# Recognition of a Mor transcription activator domain-containing protein by a minibinder

A surface that mixes hydrocarbon with charge poses a double problem: a partner must cover the nonpolar side chains without stranding their charged neighbours away from water. The target here, a Mor transcription activator domain-containing protein, presented such a site to a 64-residue minibinder.

Target sequence: MELSDETLQQIREMAAALLPPAEIAILISLPAGERSYFCDICRNHHHSPIYEAYHQGRLQTKFELRKTVIKLAKAGSPAAEPLADKYMKEQIIND

Starting binder: QLSPRIISRFPFLRARYLRYEAAKASGEVEAFLAEDDGGDDELYDPETLKHLAAIAEEIMRQQQ

Predicted starting complex, target first:
């Protein structure tokens, strides 16, 4: 399955909005018979530009969420402290 | 200081936690976990979602 660079950018943006592959397949107007294959590519086809776009979008948002959680905890948010502590401990392990 | 784009994700994450709690109350947790297309992403972990939902509620109170 080959998609245009414009469609790959749409996939990246939709994945950054945390949409699952099944919803992305519908929004980019894939024929119904191709949607299961698209979802399989997003999960398992590590060399595909589709896989790369989907995961780039999700990872961008996940890392920005982590940074926001840590920032909120540093600003005194009690709700953010447990998750922020987990994230900061994970970063220390990398050193 | 906080990114509006990222702040806008918290209501969706809270909604997902509320769906998990509803599934737990109705005894359908395994069906809820199986229907999710995200795989084993941490954003589908109920404990992580619980904390994200609490953050979402705190943000919503501060915007009032």
């Amino acid at each position: 399955m080959e998609l245009s660079d414009e469609t790959l950018q749409q996939i990246r943006e939709m994945a950054a909005a945390l949409l699952p592959p099944a919803e992305i397949a519908i929004l980019i107007s894939l024929p119904a018979g191709e949607r299961s294959y698209f979802c399989d590519i997003c999960r398992n086809h590590h060399h595909s530009p589709i896989y790369e776009a989907y995961h780039q979008g999700r990872l961008q948002t996940k890392f920005e969420l982590r940074k926001t959680v840590i920032k909120l905890a540093k600003a005194g948010s009690p709700a953010a402290e447990p998750l922020a502590d987990k994230y900061m401990k994970e970063q220390i392990i990398n050193d | 200081q906080l990114s509006p784009r990222i702040i806008s994700r918290f209501p969706f994450l809270r909604a997902r936690y509320l769906r998990y709690e509803a599934a737990k109350a109705s005894g359908e947790v395994e069906a809820f976990l199986a229907e999710d297309d995200g795989g084993d992403d941490e954003l589908y972990d109920p404990e992580t979602l619980k904390h994200l939902a609490a953050i979402a509620e705190e943000i919503m109170r501060q915007q009032q």

Every structure and binding effect described here was predicted by computation, not measured.

The binder met the target with its first helix, an acidic loop and its third helix. Each variant was built on and compared with the parent sequence, the best design up to that point. Edits were carried forward only when the variant improved on it.

## The two contact helices

The first variant was Arg5His/Ile6Tyr/His51Trp. Binder Arg5 had formed a salt bridge with target Glu64, Ile6 had rested against target Thr61, Glu64, Leu65 and Thr68, and His51 against target Pro82 and Leu83. Introducing these edits brought a steep decline in predicted binding. No reliable complex could be modelled. Crowding at position 6 was plausible, but no single edit could be blamed.

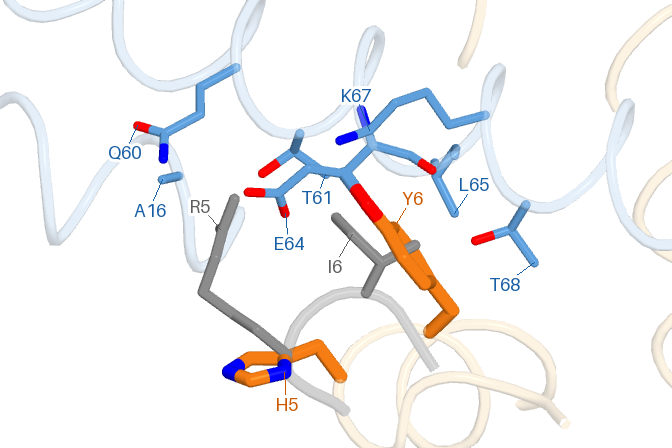
Ile6Tyr and Arg5His near target Thr61, Glu64, Leu65 and Thr68, with old side chains gray, new ones orange and target residues blue. Dashes in these pictures mark polar contacts in a single prediction; the discussion ignores those that don't recur across predictions.

In Arg9Leu/Leu13Ile/Glu58Arg, binder Arg9 had touched target Ala17, Leu13 had covered target Leu18 and Leu65, and Glu58 had hydrogen-bonded to target Ser77. The computed verdict was stabilizing for binding, and this became the parent sequence. Leu9 reached both Ala17 and Leu18 of the target, Ile13 kept only Leu65, and binder Arg58 merely grazed target Pro78 and Ala79. Better nonpolar coverage may have outweighed the losses, though the edits were not separated.

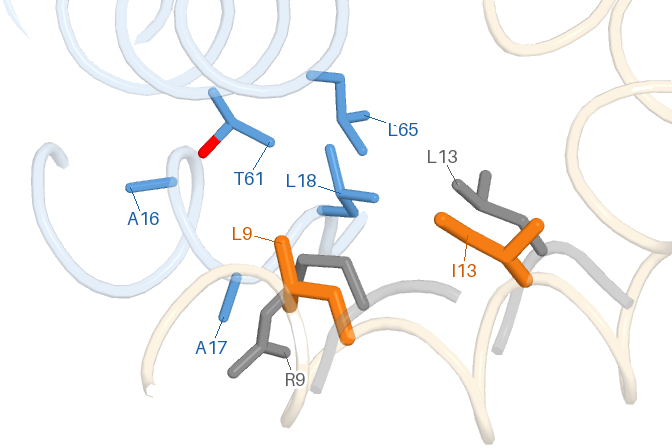
Arg9Leu and Leu13Ile beside target Ala17, Leu18 and Leu65.

Arg5Gln replaced an arginine that now hydrogen-bonded to the target's Ala16 backbone and Thr61, besides pairing with Glu64. With this edit, the binder was predicted to bind less tightly. Glutamine held no lasting contact, suggesting that it fell short of this polar cluster.

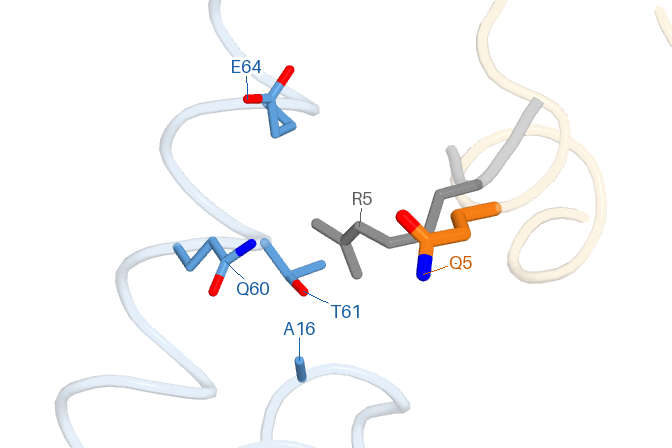
Arg5Gln beside target Ala16, Thr61 and Glu64.

## The acidic loop and the surface around target Leu83

Gly39Tyr/Glu42Arg/Thr48Gln altered a glycine with no regular partner, a glutamate paired with target Arg66 and Lys86, and a threonine lying on target Leu83. Compared with the parent sequence, the variant showed a large loss of predicted affinity. Its placement on the target was uncertain. Reversing a charge beside basic residues may have contributed.

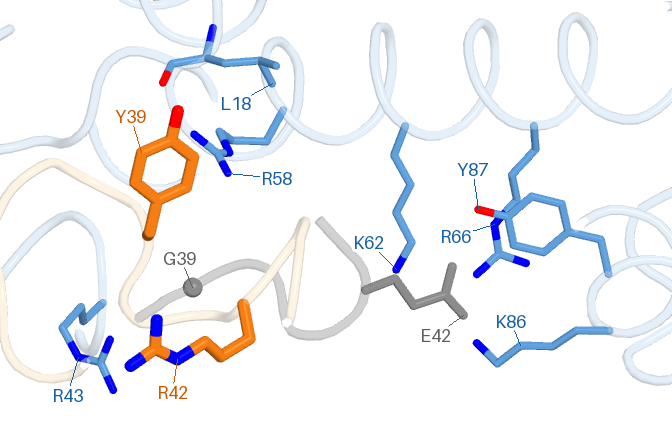
Glu42Arg and Gly39Tyr, overlaid on the parent's pose, near target Arg43, Lys62, Arg66 and Lys86.

Leu52Ile changed another third-helix residue that lay against target Leu83. Introduced into the parent sequence, it produced a large loss in modelled binding. Ile52 touched both Leu65 and Leu83 of the target, while binder Asp37 and Ile59 lost contacts with target Arg43 and Leu72, respectively. The local contacts did not explain the penalty; isoleucine's branch next to the backbone may have disturbed the helix.

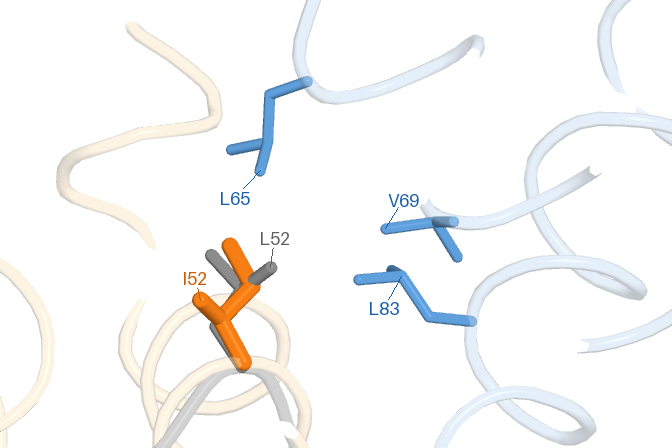
Leu52Ile among target Leu65, Val69 and Leu83.

## The first helix and its scaffold

Arg5Ser/Ile6Glu/Asp40Ser replaced the arginine at the polar cluster, the isoleucine against target Leu65 and Thr68, and an unengaged aspartate. The binder bearing these edits was predicted to engage the target far less tightly than the parent sequence did. Neither serine found a partner, Glu6 paired with target Lys71, and the binder shifted, taking Leu9 off target Ala17 and Leu18. Charge probably suited the largely nonpolar seat of Ile6 poorly, although Arg5 was lost too.

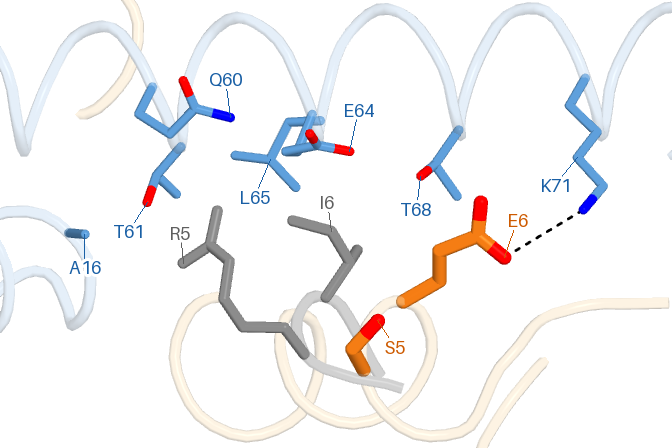
Ile6Glu and Arg5Ser near target Glu64, Leu65, Thr68 and Lys71.

In Leu9Glu/Phe10Ile/Ile13Ser, the leucine had covered target Ala17 and Leu18, the phenylalanine had brushed target Leu65, and the isoleucine had rested on it. Introducing the three gave a sharp decline in predicted binding. No dependable bound arrangement emerged, plausibly because a hydrophobic helix face had become largely polar.

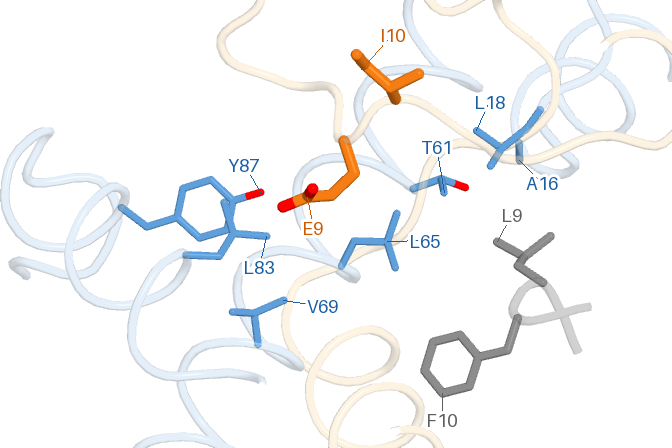
Leu9Glu and Phe10Ile, overlaid on the parent's pose, near target Leu18 and Leu65.

Glu28Asn changed a second-helix residue with no sustained target contact. The computed verdict was roughly neutral for binding. Asparagine was equally unengaged, which probably explained the tolerance.

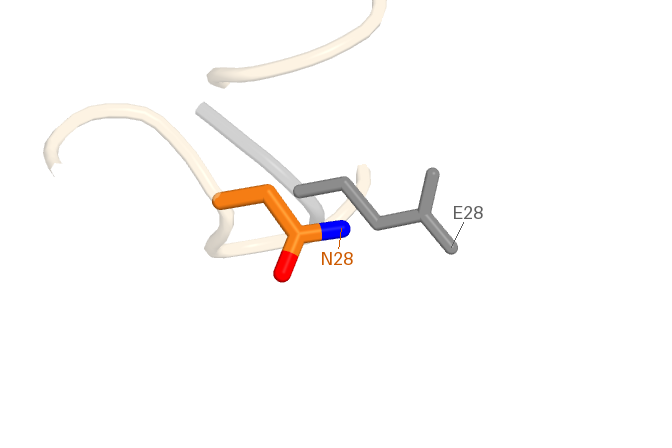
Glu28Asn, with no target residue near enough to be drawn.

Phe10Ile, now alone, replaced the ring that lightly touched target Leu65. With it, the binder was predicted to bind far less tightly. Ile10 made no persistent contact, and binder Ile59 left target Leu72. So faint an original contact hardly explained the loss; phenylalanine may also have supported the binder's own packing in a way that a short, branched residue could not.

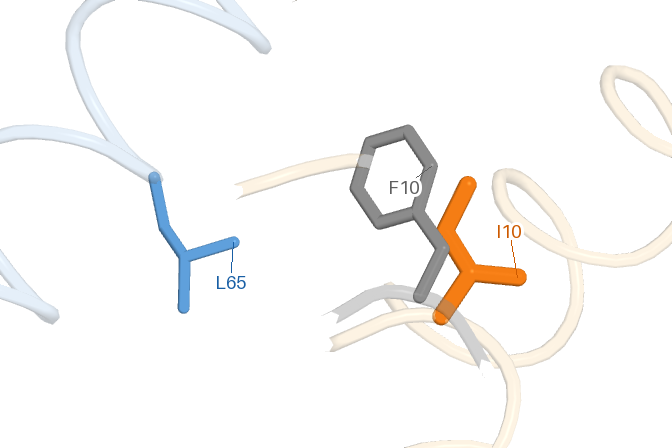
Phe10Ile beside target Leu65.

## The polar margins

Asp45Glu/Arg58Glu lengthened an unengaged loop residue and replaced the binder arginine that skimmed target Pro78 and Ala79. Compared with the parent sequence, this variant showed a gain in predicted affinity, and both edits were carried forward. The restored Glu58 hydrogen-bonded to target Ser77 and lay against Ala79, while Glu45 just reached target Lys86. A carboxylate likely suited the serine better, but either edit could have contributed.

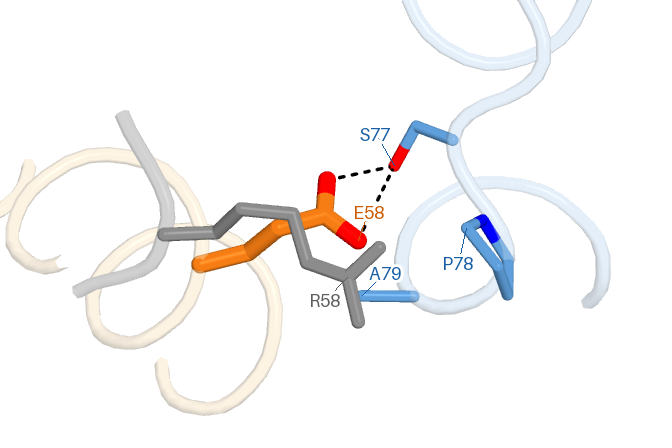
Arg58Glu beside target Ser77, Pro78 and Ala79.

Arg5Tyr replaced the arginine linking target Ala16, Thr61 and Glu64. Introduced into the new parent sequence, it produced a large loss in computed binding. Tyrosine kept the hydrogen bonds but not the salt bridge. Glutamine had given up more at a smaller cost, so the long, rigid ring may itself have fitted badly.

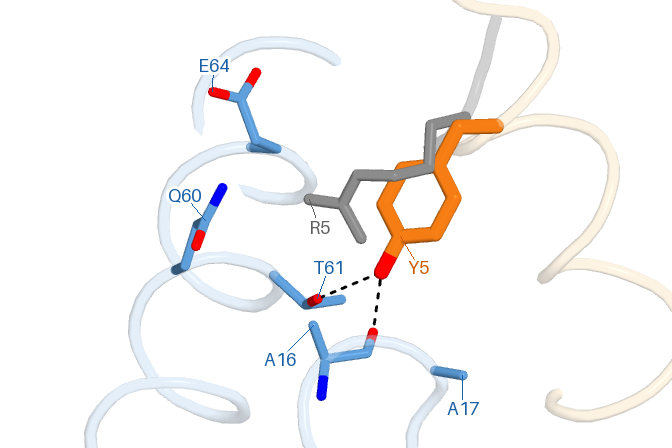
Arg5Tyr beside target Ala16, Thr61 and Glu64.

Ala54Leu enlarged a third-helix residue in glancing contact with target Ala79. The binder bearing it was predicted to engage the target about as tightly as the parent sequence did. Leucine made the same marginal contact, so its extra bulk presumably buried little.

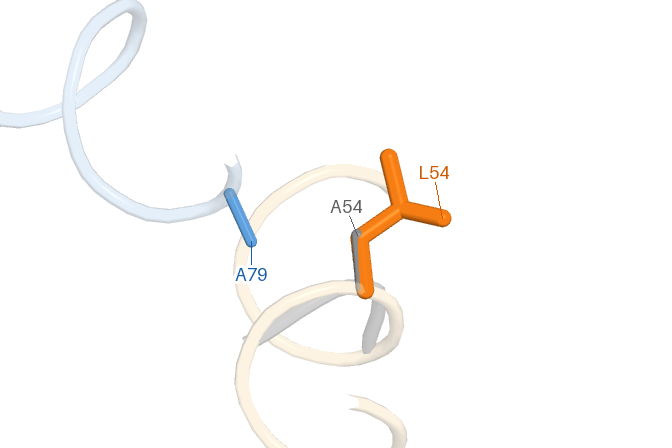
Ala54Leu beside target Ala79.

In Arg5His/Phe10Met, the arginine had held the polar cluster and the phenylalanine now sat against target Leu65. Introducing the pair gave essentially no shift in predicted binding, and the parent sequence stood. His5 hydrogen-bonded to the target's Ala16 backbone and Thr61 and nestled against Ala16, while Met10 brushed Leu65. The salt bridge thus seemed dispensable in this combination, perhaps because the compact ring added packing.

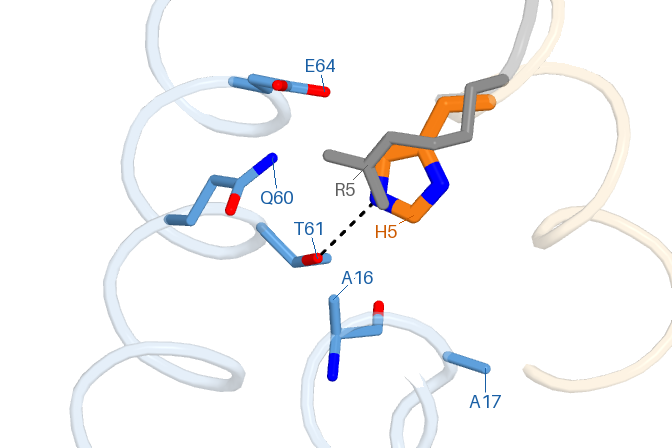
Arg5His beside target Ala16, Thr61 and Glu64.

## The leucine patch and its flanks

Ile13Leu returned the starting residue to a first-helix position then touching target Leu18. The computed verdict was stabilizing for binding, and the edit entered the parent sequence. Leu13 settled on target Leu65, while binder Phe12 took up Leu18. Moving the branch away from the backbone apparently helped the helix cover both leucines.

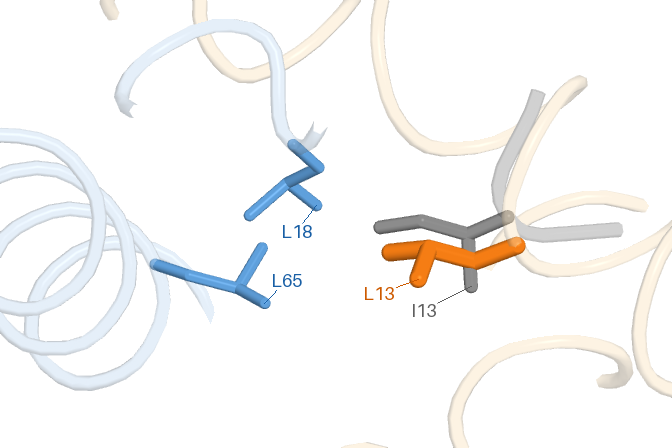
Ile13Leu beside target Leu18 and Leu65.

Leu2Gln/Leu13Ile/Ala54Leu replaced an N-terminal leucine against target Lys71, the leucine on target Leu65, and the alanine near target Ala79. With these edits, the binder was predicted to bind less tightly. Gln2 touched target Leu72, and Ile13 met target Leu18 and Leu65, but binder Phe12 lost Leu18. The earlier single edits pointed to position 13 rather than 54, leaving the share of position 2 unknown.

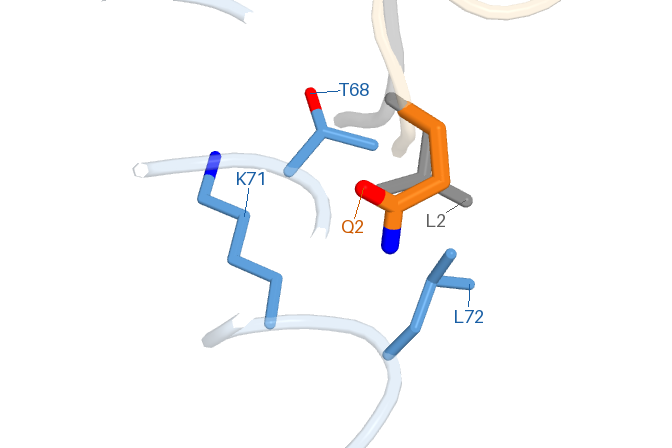
Leu2Gln near target Thr68, Lys71 and Leu72.

Leu9Glu/Glu42Tyr replaced the leucine on target Ala17 and Leu18 and the loop glutamate, by now paired with target Lys62. Compared with the parent sequence, the variant showed a large loss of predicted affinity. Its bound geometry could not be assigned with confidence. Charging a nonpolar contact and removing an ion pair were both plausible causes.

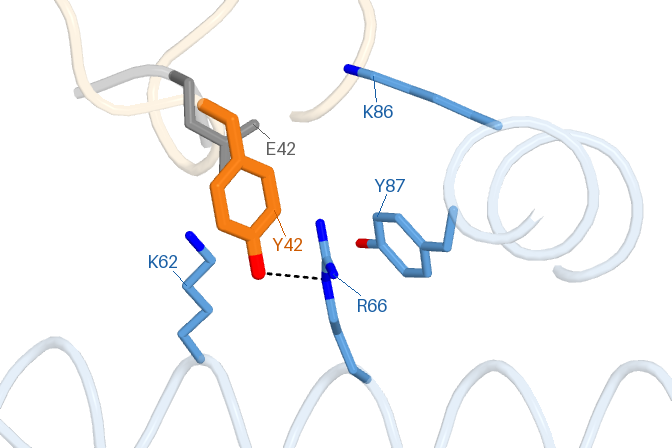
Glu42Tyr near target Lys62, Arg66, Lys86 and Tyr87.

Leu2Glu/Asp37Leu changed the leucine against target Lys71 and a loop aspartate against target Pro20. Introduced into the parent sequence, the pair produced a loss in modelled binding. Glu2 touched target Thr68 without pairing with the lysine, and Leu37 stayed on Pro20. Binder Leu9 and Leu52 lost target Leu18 and Leu65, respectively, suggesting that peripheral edits had loosened the central packing.

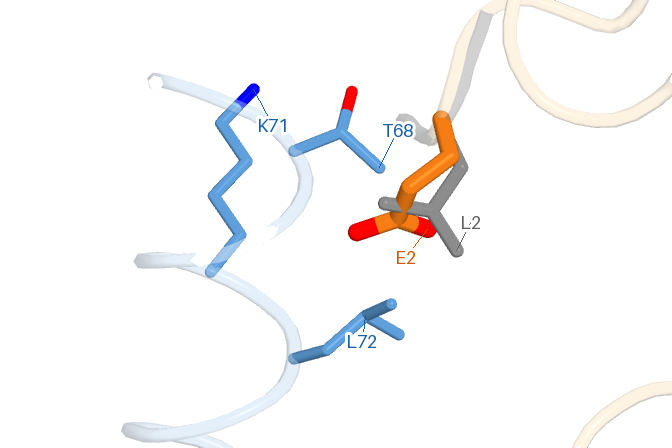
Leu2Glu near target Thr68, Lys71 and Leu72.

## The interface as a whole

The best design was the parent sequence established by Ile13Leu: QLSPRIISLFPFLRARYLRYEAAKASGEVEAFLAEDDGGDDELYEPETLKHLAAIAEEIMRQQQ

Its complex was modelled with confidence, and its predicted binding was far better than that of the start. Because positions 13 and 58 had reverted, it differed only by Arg9Leu/Asp45Glu, neither of which was tested alone.

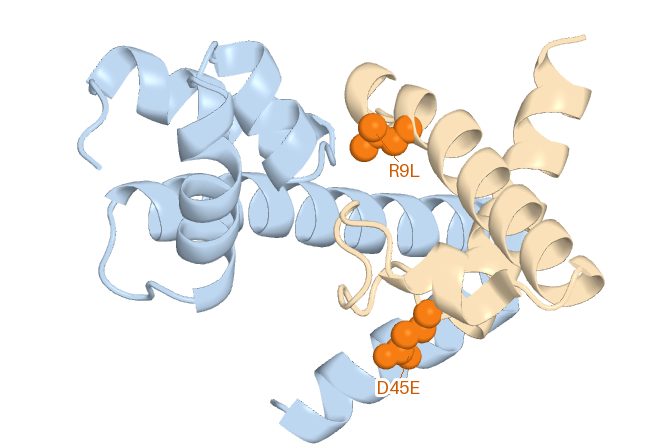
The final complex, with the target pale blue, the binder pale orange and side chains that differ from the start as orange spheres.

The predictions favored a nonpolar face over the target's Ala17, Leu18 and Leu65, supplied by binder Ile6, Leu9, Phe10, Phe12, Leu13 and Leu43. Binder Leu52 and Ile55 extended it toward target Leu83 and Val69. Shape mattered as well as hydrophobicity: leucine was preferred to isoleucine at positions 13 and 52, and phenylalanine to isoleucine at 10.

Around that face, they favored an acidic loop, with binder Asp36, Asp41 and Glu42 facing the target's Arg43, Arg58 and Lys62, and a hydrogen-bonding Glu58 beside target Ser77. Binder position 5 was well served by arginine reaching target Ala16, Thr61 and Glu64, with histidine tolerated alongside Met10 and glutamine or tyrosine disfavored. On the less direct evidence of combined edits, the predictions also argued against acids at binder positions 2, 6 and 9, and against a basic or aromatic residue at 42.